The starting design was a 93-residue minibinder against a phosphotransferase system EIIB component type 2/3 domain-containing protein. All structures and binding effects described here were inferred by computation, and none was measured.

Target sequence: MKQYNVLSVCGSGTVTSSMVAEKLREALEEKGYRITTTEARPTEALQLAQGGTFDFITYTSPLPEGDYGVPVVNAIGFLTGFGDEEFLEEIDGVLAELDKQ

Starting design: SIAGEFEEMIRIIRIGQNQNADKLGRRMNKKERRKYIRKKSRKAFRKALKQLKKEQPAARDPAVEKALEEEFEIRLEEIIDDADKLIAKLANQ

Co-folded model of the target and the binder:
């Protein structure tokens, strides 16, 4: 089972970040992946991405401008159901590229 | 706080809807998309409320839960009306 580290960037509060992390974990386990998630606020996201060991980033709040060094995927549609298929297609693409390493 | 978590949930639901406005306007008539937005938004809110009650015991108080549900329904109608305006504006461009 392949394992990847995800940086989950959410705005204020912890409810929505916990929901995204759990929903993503379940969806990716069905695809044969195990993930670990680290939660962050937008203001700390660039520093964590540049200094960390994350394979990709999901966000539900706008990210500051910058070079994150890994794929960055909008998770708002995944959380709300407005465009969750498009989110998962994008994630499939990210995972396919990671698998080529 | 409970109020802060509620406002974040509303923000996310509104942004998610707005990001799909053009697609919804092209694929659905007004009646269909209003029903779709209600269904998806209510589902998202119920999941968020369940998570909120796990994280903040004060939200388990039936009076607090009822107040959140009532306020959510007011905000939902505002979100839907704003979506109608946005979709109409996009159709005129």
């Amino acid at each position: 089972m392949k394992q990847y580290n995800v940086l989950s960037v959410c705005g204020s509060g912890t409810v929505t970040s916990s929901m995204v992390a759990e929903k993503l974990r379940e969806a990716l386990e069905e695809k044969g992946y195990r993930i670990t998630t680290t939660e962050a606020r937008p203001t700390e996201a660039l520093q964590l991405a540049q200094g960390g060991t994350f394979d990709f980033i999901t966000y539900t709040s706008p990210l500051p401008e910058g070079d994150y060094g890994v794929p960055v995927v909008n998770a708002i549609g995944f959380l709300t159901g407005f465009g969750d298929e498009e989110f998962l297609e994008e994630i499939d693409g990210v995972l396919a590229e990671l698998d080529k390493q | 706080s409970i109020a802060g978590e509620f406002e974040e949930m509303i923000r996310i639901i509104r942004i998610g809807q707005n990001q799909n406005a053009d697609k919804l306007g092209r694929r659905m008539n007004k009646k269909e998309r209003r029903k779709y937005i209600r269904k998806k938004s209510r589902k998202a809110f119920r999941k968020a409320l369940k998570q909120l009650k796990k994280e903040q015991p004060a939200a388990r108080d039936p009076a607090v839960e009822k107040a959140l549900e009532e306020e959510f329904e007011i905000r939902l109608e505002e979100i839907i009306d704003d979506a109608d305006k946005l979709i109409a504006k996009l159709a005129n461009q």

The binder lay with two helices against the target. At one end, its Glu5, Gln51, Leu52 and Glu55 gathered around target Gly13 to Met19, where a loop ran into a helix. At the other, its Gln17, Asn20, Tyr36, Ile37 and Lys40 surrounded Phe82 in a target loop. Between them, binder Arg11, Ile12 and Ile15 reached target Thr16, Thr60, Ser61, Ile76 and Leu79. Each variant was made from and compared with the best design so far, called the reference.

## Variant 1: Ala44Phe

Ala44, on the binder's second helix, only grazed target Met19, Leu79 and Thr80. Ala44Phe was expected to improve binding greatly and was carried forward. The ring packed against target Met19 and Leu79, probably filling a hydrophobic space that a methyl group had left open.

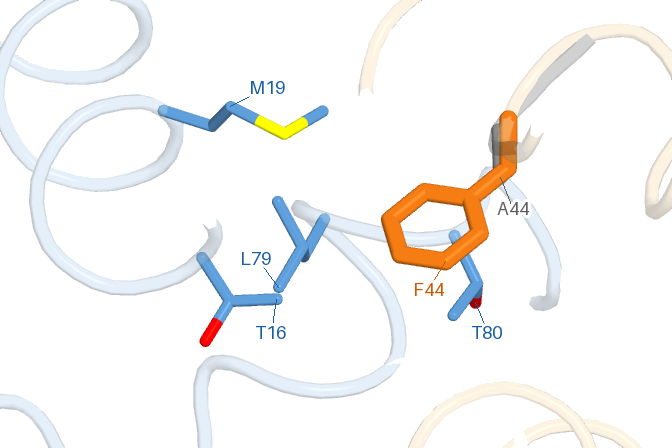
Ala44Phe is shown with the old side chain in gray, the new one in orange, and target Thr16, Met19, Leu79 and Thr80 in blue. Each close-up shows one of several predicted models, with close polar atoms joined by dashes; the text follows the consensus of the predictions, so the two can differ.

## Variant 2: Lys40Leu

Lys40 lay against target Phe82, one helical turn from the new ring. Per the model, binding after Lys40Leu fell far below the reference. The binder shifted, Leu40 merely brushed target Leu79, and Ile37 also came away from target Phe82. Leucine's shape may have fitted this loop poorly despite its hydrophobicity.

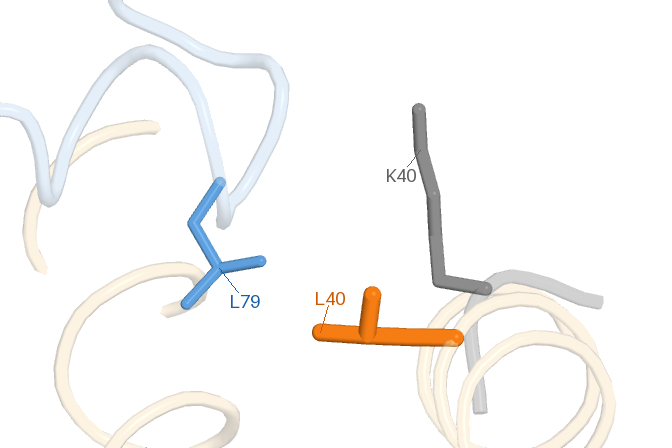
Lys40Leu is shown near target Leu79, with the old binder laid onto the new pose.

## Variant 3: Ile15Ala/Lys40Thr

Ile15, on the binder's first helix, touched target Ile76, while Lys40 touched target Phe82. With Ile15Ala/Lys40Thr adopted, the target was predicted to be held more tightly, and this became the reference. Ala15 still reached target Ile76, and Thr40 met both Gly81 and Phe82 of the target. Compact threonine may have nestled better against the loop, although neither edit was tested alone.

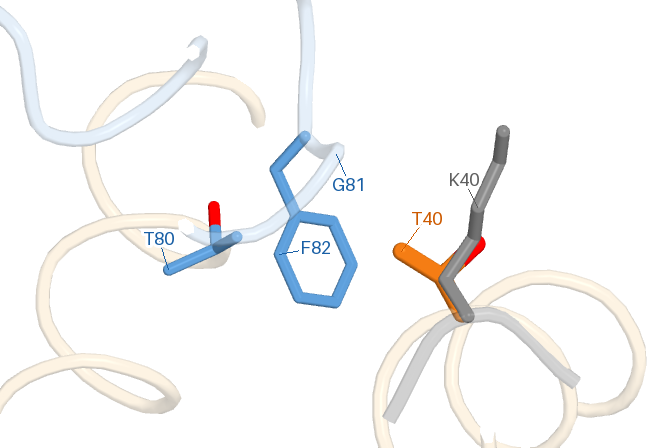
Lys40Thr is shown beside target Thr80, Gly81 and Phe82.

## Variant 4: Glu8Tyr/Ala15Ile

On the first helix, Glu8 rested against target Gly11 and Ala15 against target Ile76. Glu8Tyr/Ala15Ile was expected to weaken binding sharply. Ile15 kept its partner, and Tyr8 formed hydrogen bonds to target Gly11, Thr60 and Ser61. However, binder Glu5 and Arg11 lost hydrogen bonds to the target, suggesting that the added bulk disturbed better-placed interactions.

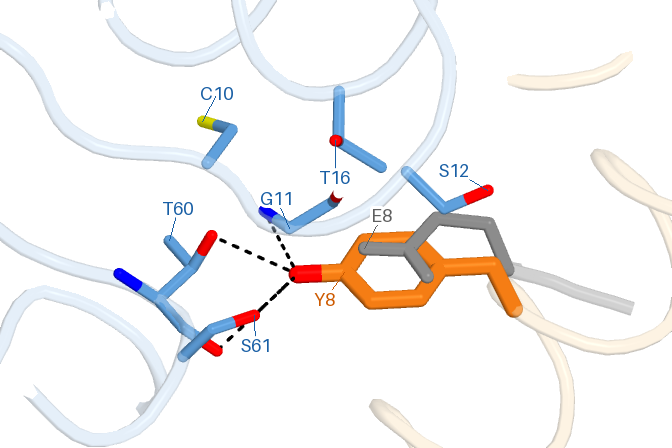
Glu8Tyr is shown with target Gly11, Ser12, Thr16, Thr60 and Ser61.

## Variant 5: Glu5Ile/Tyr36Met

Glu5 hydrogen-bonded to the backbone of target Thr14 and Val15, while Tyr36 bonded to that of target Gly81 and leaned on Phe82. Modelled binding after Glu5Ile/Tyr36Met moved steeply downward from the reference. Ile5 and Met36 retained only packing, against target Val15 and Phe82 respectively. A carboxylate suits the exposed amide groups at the start of a helix, so losing Glu5 was plausibly costly, though either edit could have contributed.

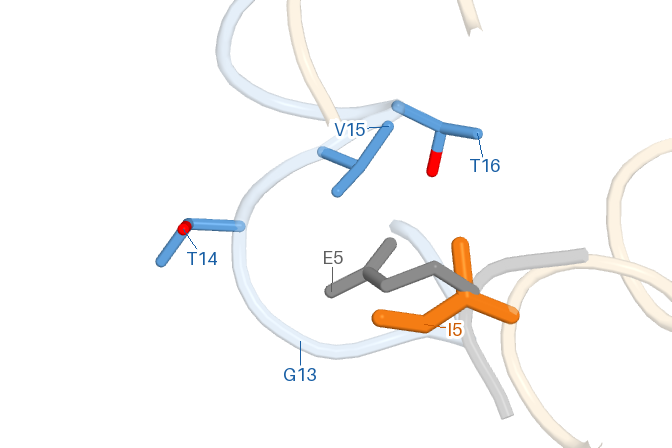
Glu5Ile is shown beside target Gly13, Thr14, Val15 and Thr16.

## Variant 6: Glu5Arg/Ala48Gly/Leu52Lys

Glu5 was edited again, together with Ala48 and Leu52, which touched target Met19 and Val15 respectively. With Glu5Arg/Ala48Gly/Leu52Lys, the predicted hold on the target was far weaker. The binder could not be placed reliably, leaving the new contacts unknown. Charge reversal at the helix start, a helix-loosening glycine and a lysine facing a nonpolar surface were all possible causes.

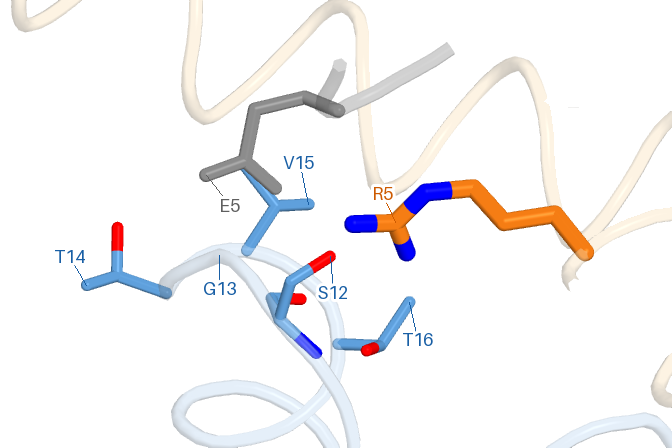
Glu5Arg is shown near target Ser12 to Thr16, with the variant laid onto the earlier design's pose.

## Variant 7: Phe44Leu/Lys47Ala

Phe44 by now covered target Met19, Leu79 and Thr80, whereas Lys47 scarcely reached target Met19. Phe44Leu/Lys47Ala was expected to weaken binding greatly. Leu44 no longer packed against that methionine, Ala47 stayed marginal, and contacts with target Gly81 and Phe82 thinned. The shorter reach of leucine seemed the likelier cause, but it was not isolated.

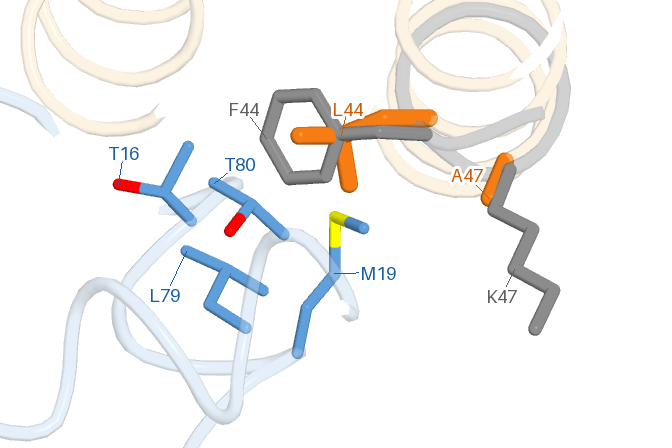
Phe44Leu/Lys47Ala is shown with target Thr16, Met19, Leu79 and Thr80.

## Variant 8: Gln17Leu

Gln17 reached from the first helix to target Phe82. In the model, binding after Gln17Leu dropped far below the reference. Leu17 found no consistent partner, the binder moved, and its Ala15 and Gln19 parted from target Ile76. That wider rearrangement may have mattered more than the lost glutamine contact itself.

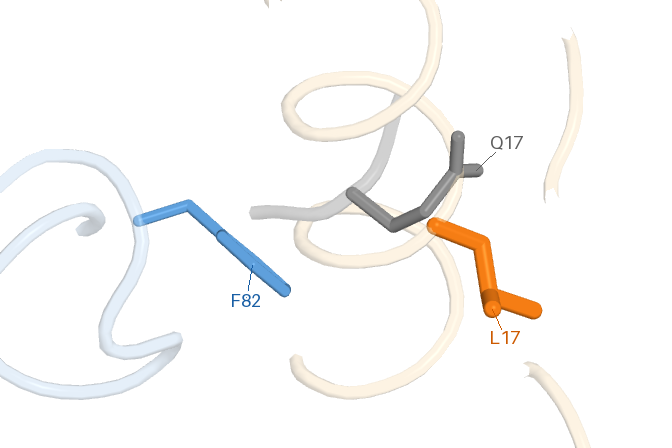
Gln17Leu is shown with target Phe82.

## Variant 9: Ala15Val/Tyr36Ile/Gln51Pro

Ala15 contacted target Ile76, Tyr36 engaged target Gly81 and Phe82, and Gln51 lay across target Val15 and Met19. Were Ala15Val/Tyr36Ile/Gln51Pro adopted, the target was predicted to be held much more weakly. Each new residue kept its packing partners, but the tyrosine's hydrogen bond disappeared, and binder Gln17 and Ile37 left target Phe82. Proline, which lacks a backbone amide hydrogen, may also have strained the second helix.

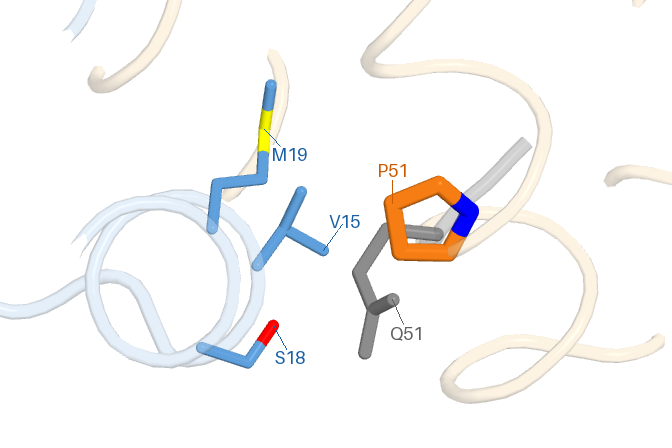
Gln51Pro is shown beside target Val15, Ser18 and Met19.

## Variant 10: Gly16Tyr/Gln17Val/Ala48Phe

Gly16 only skimmed target Ile76, Thr80 and Phe82, while Gln17 touched target Phe82 and Ala48 touched target Met19. Gly16Tyr/Gln17Val/Ala48Phe was expected to improve binding and became the reference. Tyr16 packed against target Ile76, Gly77 and Phe82, Phe48 spread over target Val15, Thr16 and Met19, and Val17 made no lasting contact. The rings probably buried more nonpolar surface, though the gain could not be assigned to one edit.

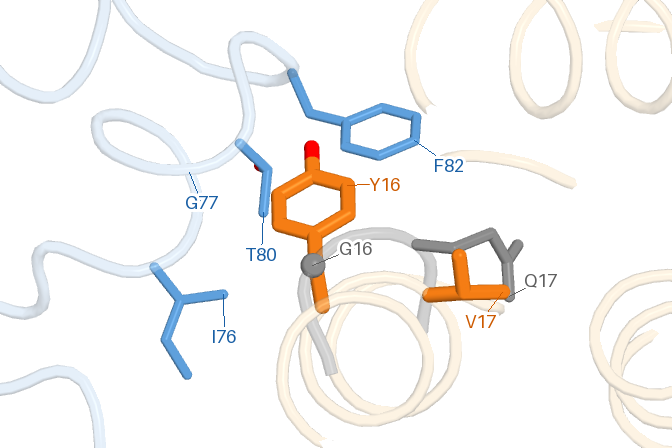
Gly16Tyr/Gln17Val is shown with target Ile76, Gly77, Thr80 and Phe82.

## Variant 11: Met9Ala/Gln19Met/Phe44Thr

Met9 lightly touched target Thr16, Gln19 hydrogen-bonded to target Asn74, and Phe44 spanned target Met19, Leu79 and Thr80. Computed binding after Met9Ala/Gln19Met/Phe44Thr moved far downward. Ala9 stayed peripheral, and the new methionine traded the hydrogen bond for packing against target Ile76. Thr44 bonded to the backbone of target Thr80, which probably could not make up for leaving target Met19 and Leu79.

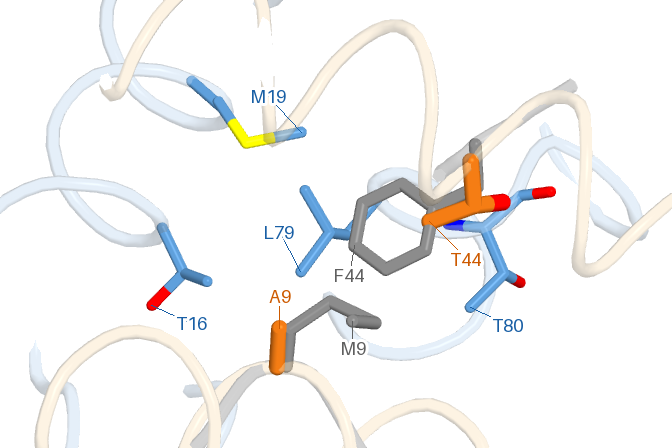
Met9Ala/Phe44Thr is shown with target Thr16, Met19, Leu79 and Thr80.

## Variant 12: Ser41Val/Phe48Trp

Ser41 sat at the fringe of target Phe82, and Phe48 covered target Val15, Thr16 and Met19. With Ser41Val/Phe48Trp, the target was predicted to be held far more loosely. Val41 had no stable contact, Trp48 missed target Thr16, and binder Tyr36, Ile37 and Thr40 each lost an interaction with the target's Phe82 loop. Tryptophan may have been too large, although valine could also have unsettled the helix.

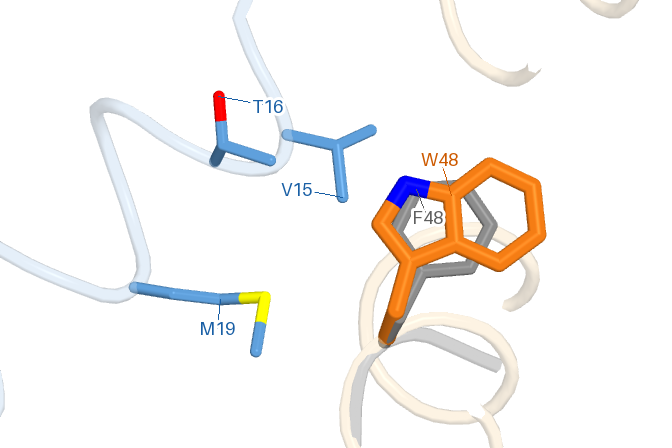
Phe48Trp is shown beside target Val15, Thr16 and Met19.

## Variant 13: Gln51Arg

Gln51, on the second helix, rested on target Val15 and Met19. Gln51Arg was expected to weaken binding. Arginine kept those contacts and added a hydrogen bond to target Ser18, but Leu52 lost target Val15 and Glu55 lost target Thr14. The longer side chain apparently gained its contact at its neighbors' expense.

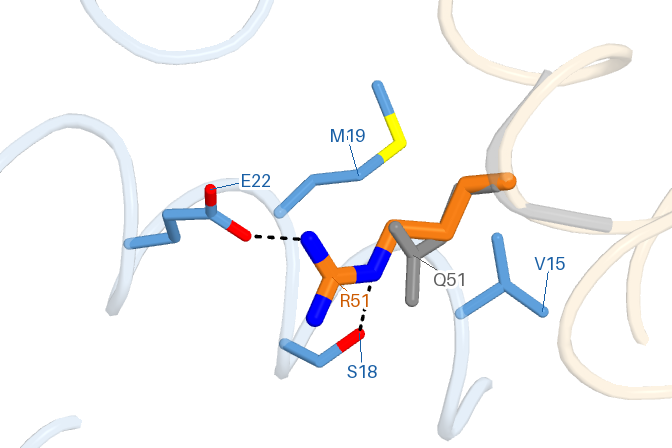
Gln51Arg is shown with target Val15, Ser18, Met19 and Glu22.

## Variant 14: Glu55Gln

Glu55 hydrogen-bonded to target Thr14 and Ser18 and packed against target Thr14 and Val15. Per the model, binding after Glu55Gln moved neither clearly up nor down, so the reference stood. Glutamine preserved these contacts and added a bond to the backbone of target Thr14. Hydrogen bonding therefore seemed to matter more here than charge.

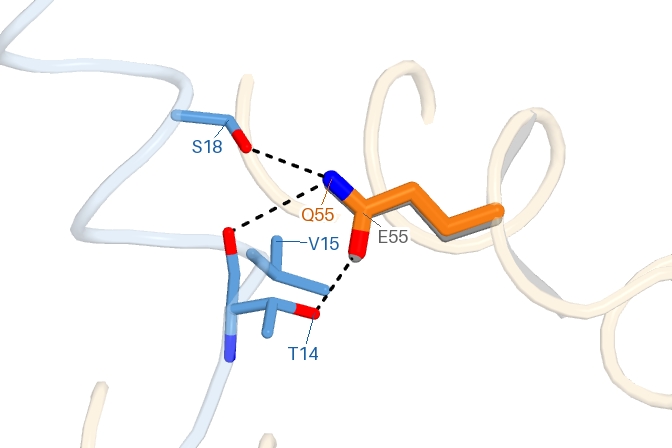
Glu55Gln is shown beside target Thr14, Val15 and Ser18.

## Variant 15: Ile37Val/Phe44Tyr/Leu52Phe

Along the second helix, Ile37 met target Phe82, Phe44 met target Met19, Leu79 and Thr80, and Leu52 met target Val15. With Ile37Val/Phe44Tyr/Leu52Phe adopted, the modelled hold on the target was weaker. Each replacement kept the same partners, so the contacts did not explain the decline. Burying the tyrosine hydroxyl was one possible cost.

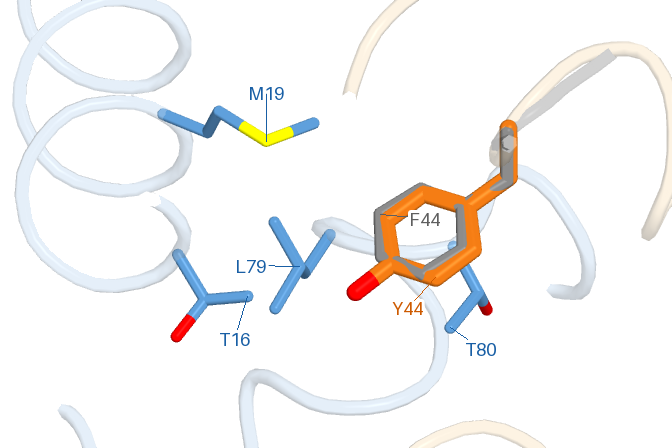
Phe44Tyr is shown with target Thr16, Met19, Leu79 and Thr80.

## Variant 16: Phe44His/Leu52Phe

Phe44, bridging target Met19, Leu79 and Thr80, was again edited with Leu52, which adjoined target Val15. Phe44His/Leu52Phe was expected to weaken binding greatly. Both positions kept their partners and His44 bonded to the backbone of target Leu79, but Phe48 lost target Thr16. A smaller, polar ring probably suited this hydrophobic patch poorly, although the effect of Leu52Phe was never separated out.

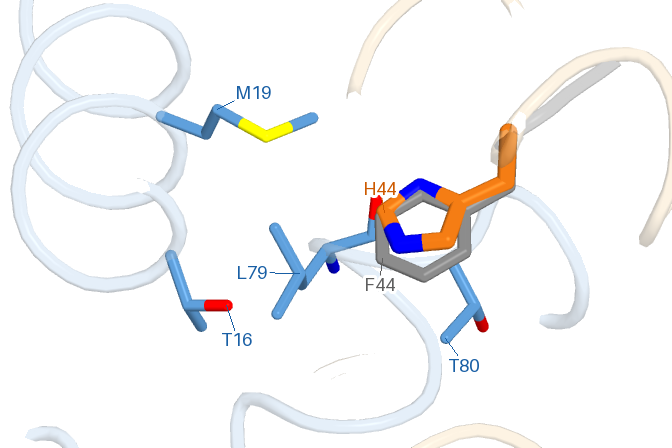
Phe44His is shown with target Thr16, Met19, Leu79 and Thr80.

## Variant 17: Tyr16Gly/Gln19Glu

Tyr16 lay over target Ile76, Gly77 and Phe82, and Gln19 hydrogen-bonded to target Asn74. Computed binding after Tyr16Gly/Gln19Glu stayed about level, and the reference was retained. Glu19 kept the hydrogen bond, while Gly16 made only glancing contact. Neighbors may have compensated for the missing ring, since Ala15 returned to target Ile76, and Val17 and Asn20 engaged target Phe82.

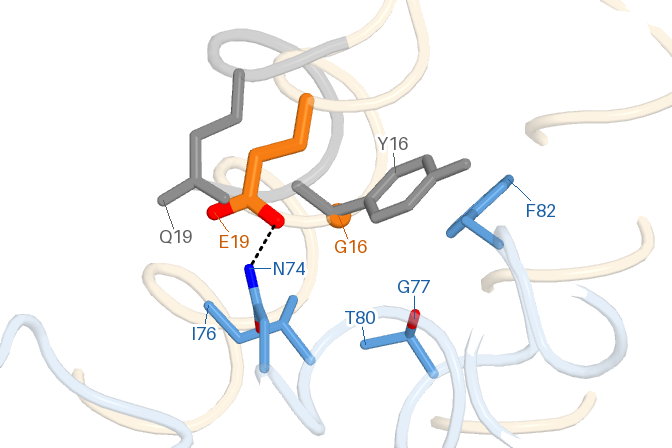
Tyr16Gly/Gln19Glu is shown with target Asn74, Ile76, Gly77, Thr80 and Phe82.

## Final design and target preferences

The best design was variant 10, which carried Ile15Ala/Gly16Tyr/Gln17Val/Lys40Thr/Ala44Phe/Ala48Phe relative to the start. It was predicted to bind far better than the starting design, and its interface was modelled with confidence.

Final design: SIAGEFEEMIRIIRAYVNQNADKLGRRMNKKERRKYIRKTSRKFFRKFLKQLKKEQPAARDPAVEKALEEEFEIRLEEIIDDADKLIAKLANQ

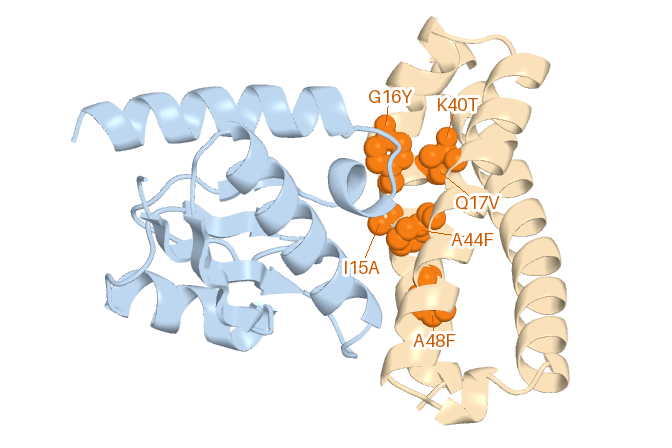
The final complex is shown with the target in pale blue, the binder in pale orange, and side chains that differ from the start as orange spheres.

The predictions favored a nonpolar aromatic center over target Val15, Thr16, Met19, Leu79 and Thr80. Binder Phe44 had the clearest support: it gave a large predicted gain alone, and every variant replacing it fared worse, though each carried other edits. Phe48 extended this surface as part of a favorable combination, whereas Tyr16 appeared dispensable, at least alongside Gln19Glu.

Around target Thr14 to Ser18, the predictions favored keeping binder Glu5 for its backbone hydrogen bonds, Gln51 and Leu52 for packing, and either glutamate or glutamine at position 55. At the target's Phe82 loop, they favored binder Tyr36, Ile37 and a compact Thr40, the last introduced together with Ala15.

Leucine at binder position 17 or 40 and arginine at 51 were each disfavored alone. Combinations that put tyrosine at 8, glycine or tryptophan at 48, or proline at 51 were also disfavored. Added contacts often failed to raise predicted binding when established ones were lost, so an edit was best judged by its effect across the whole interface.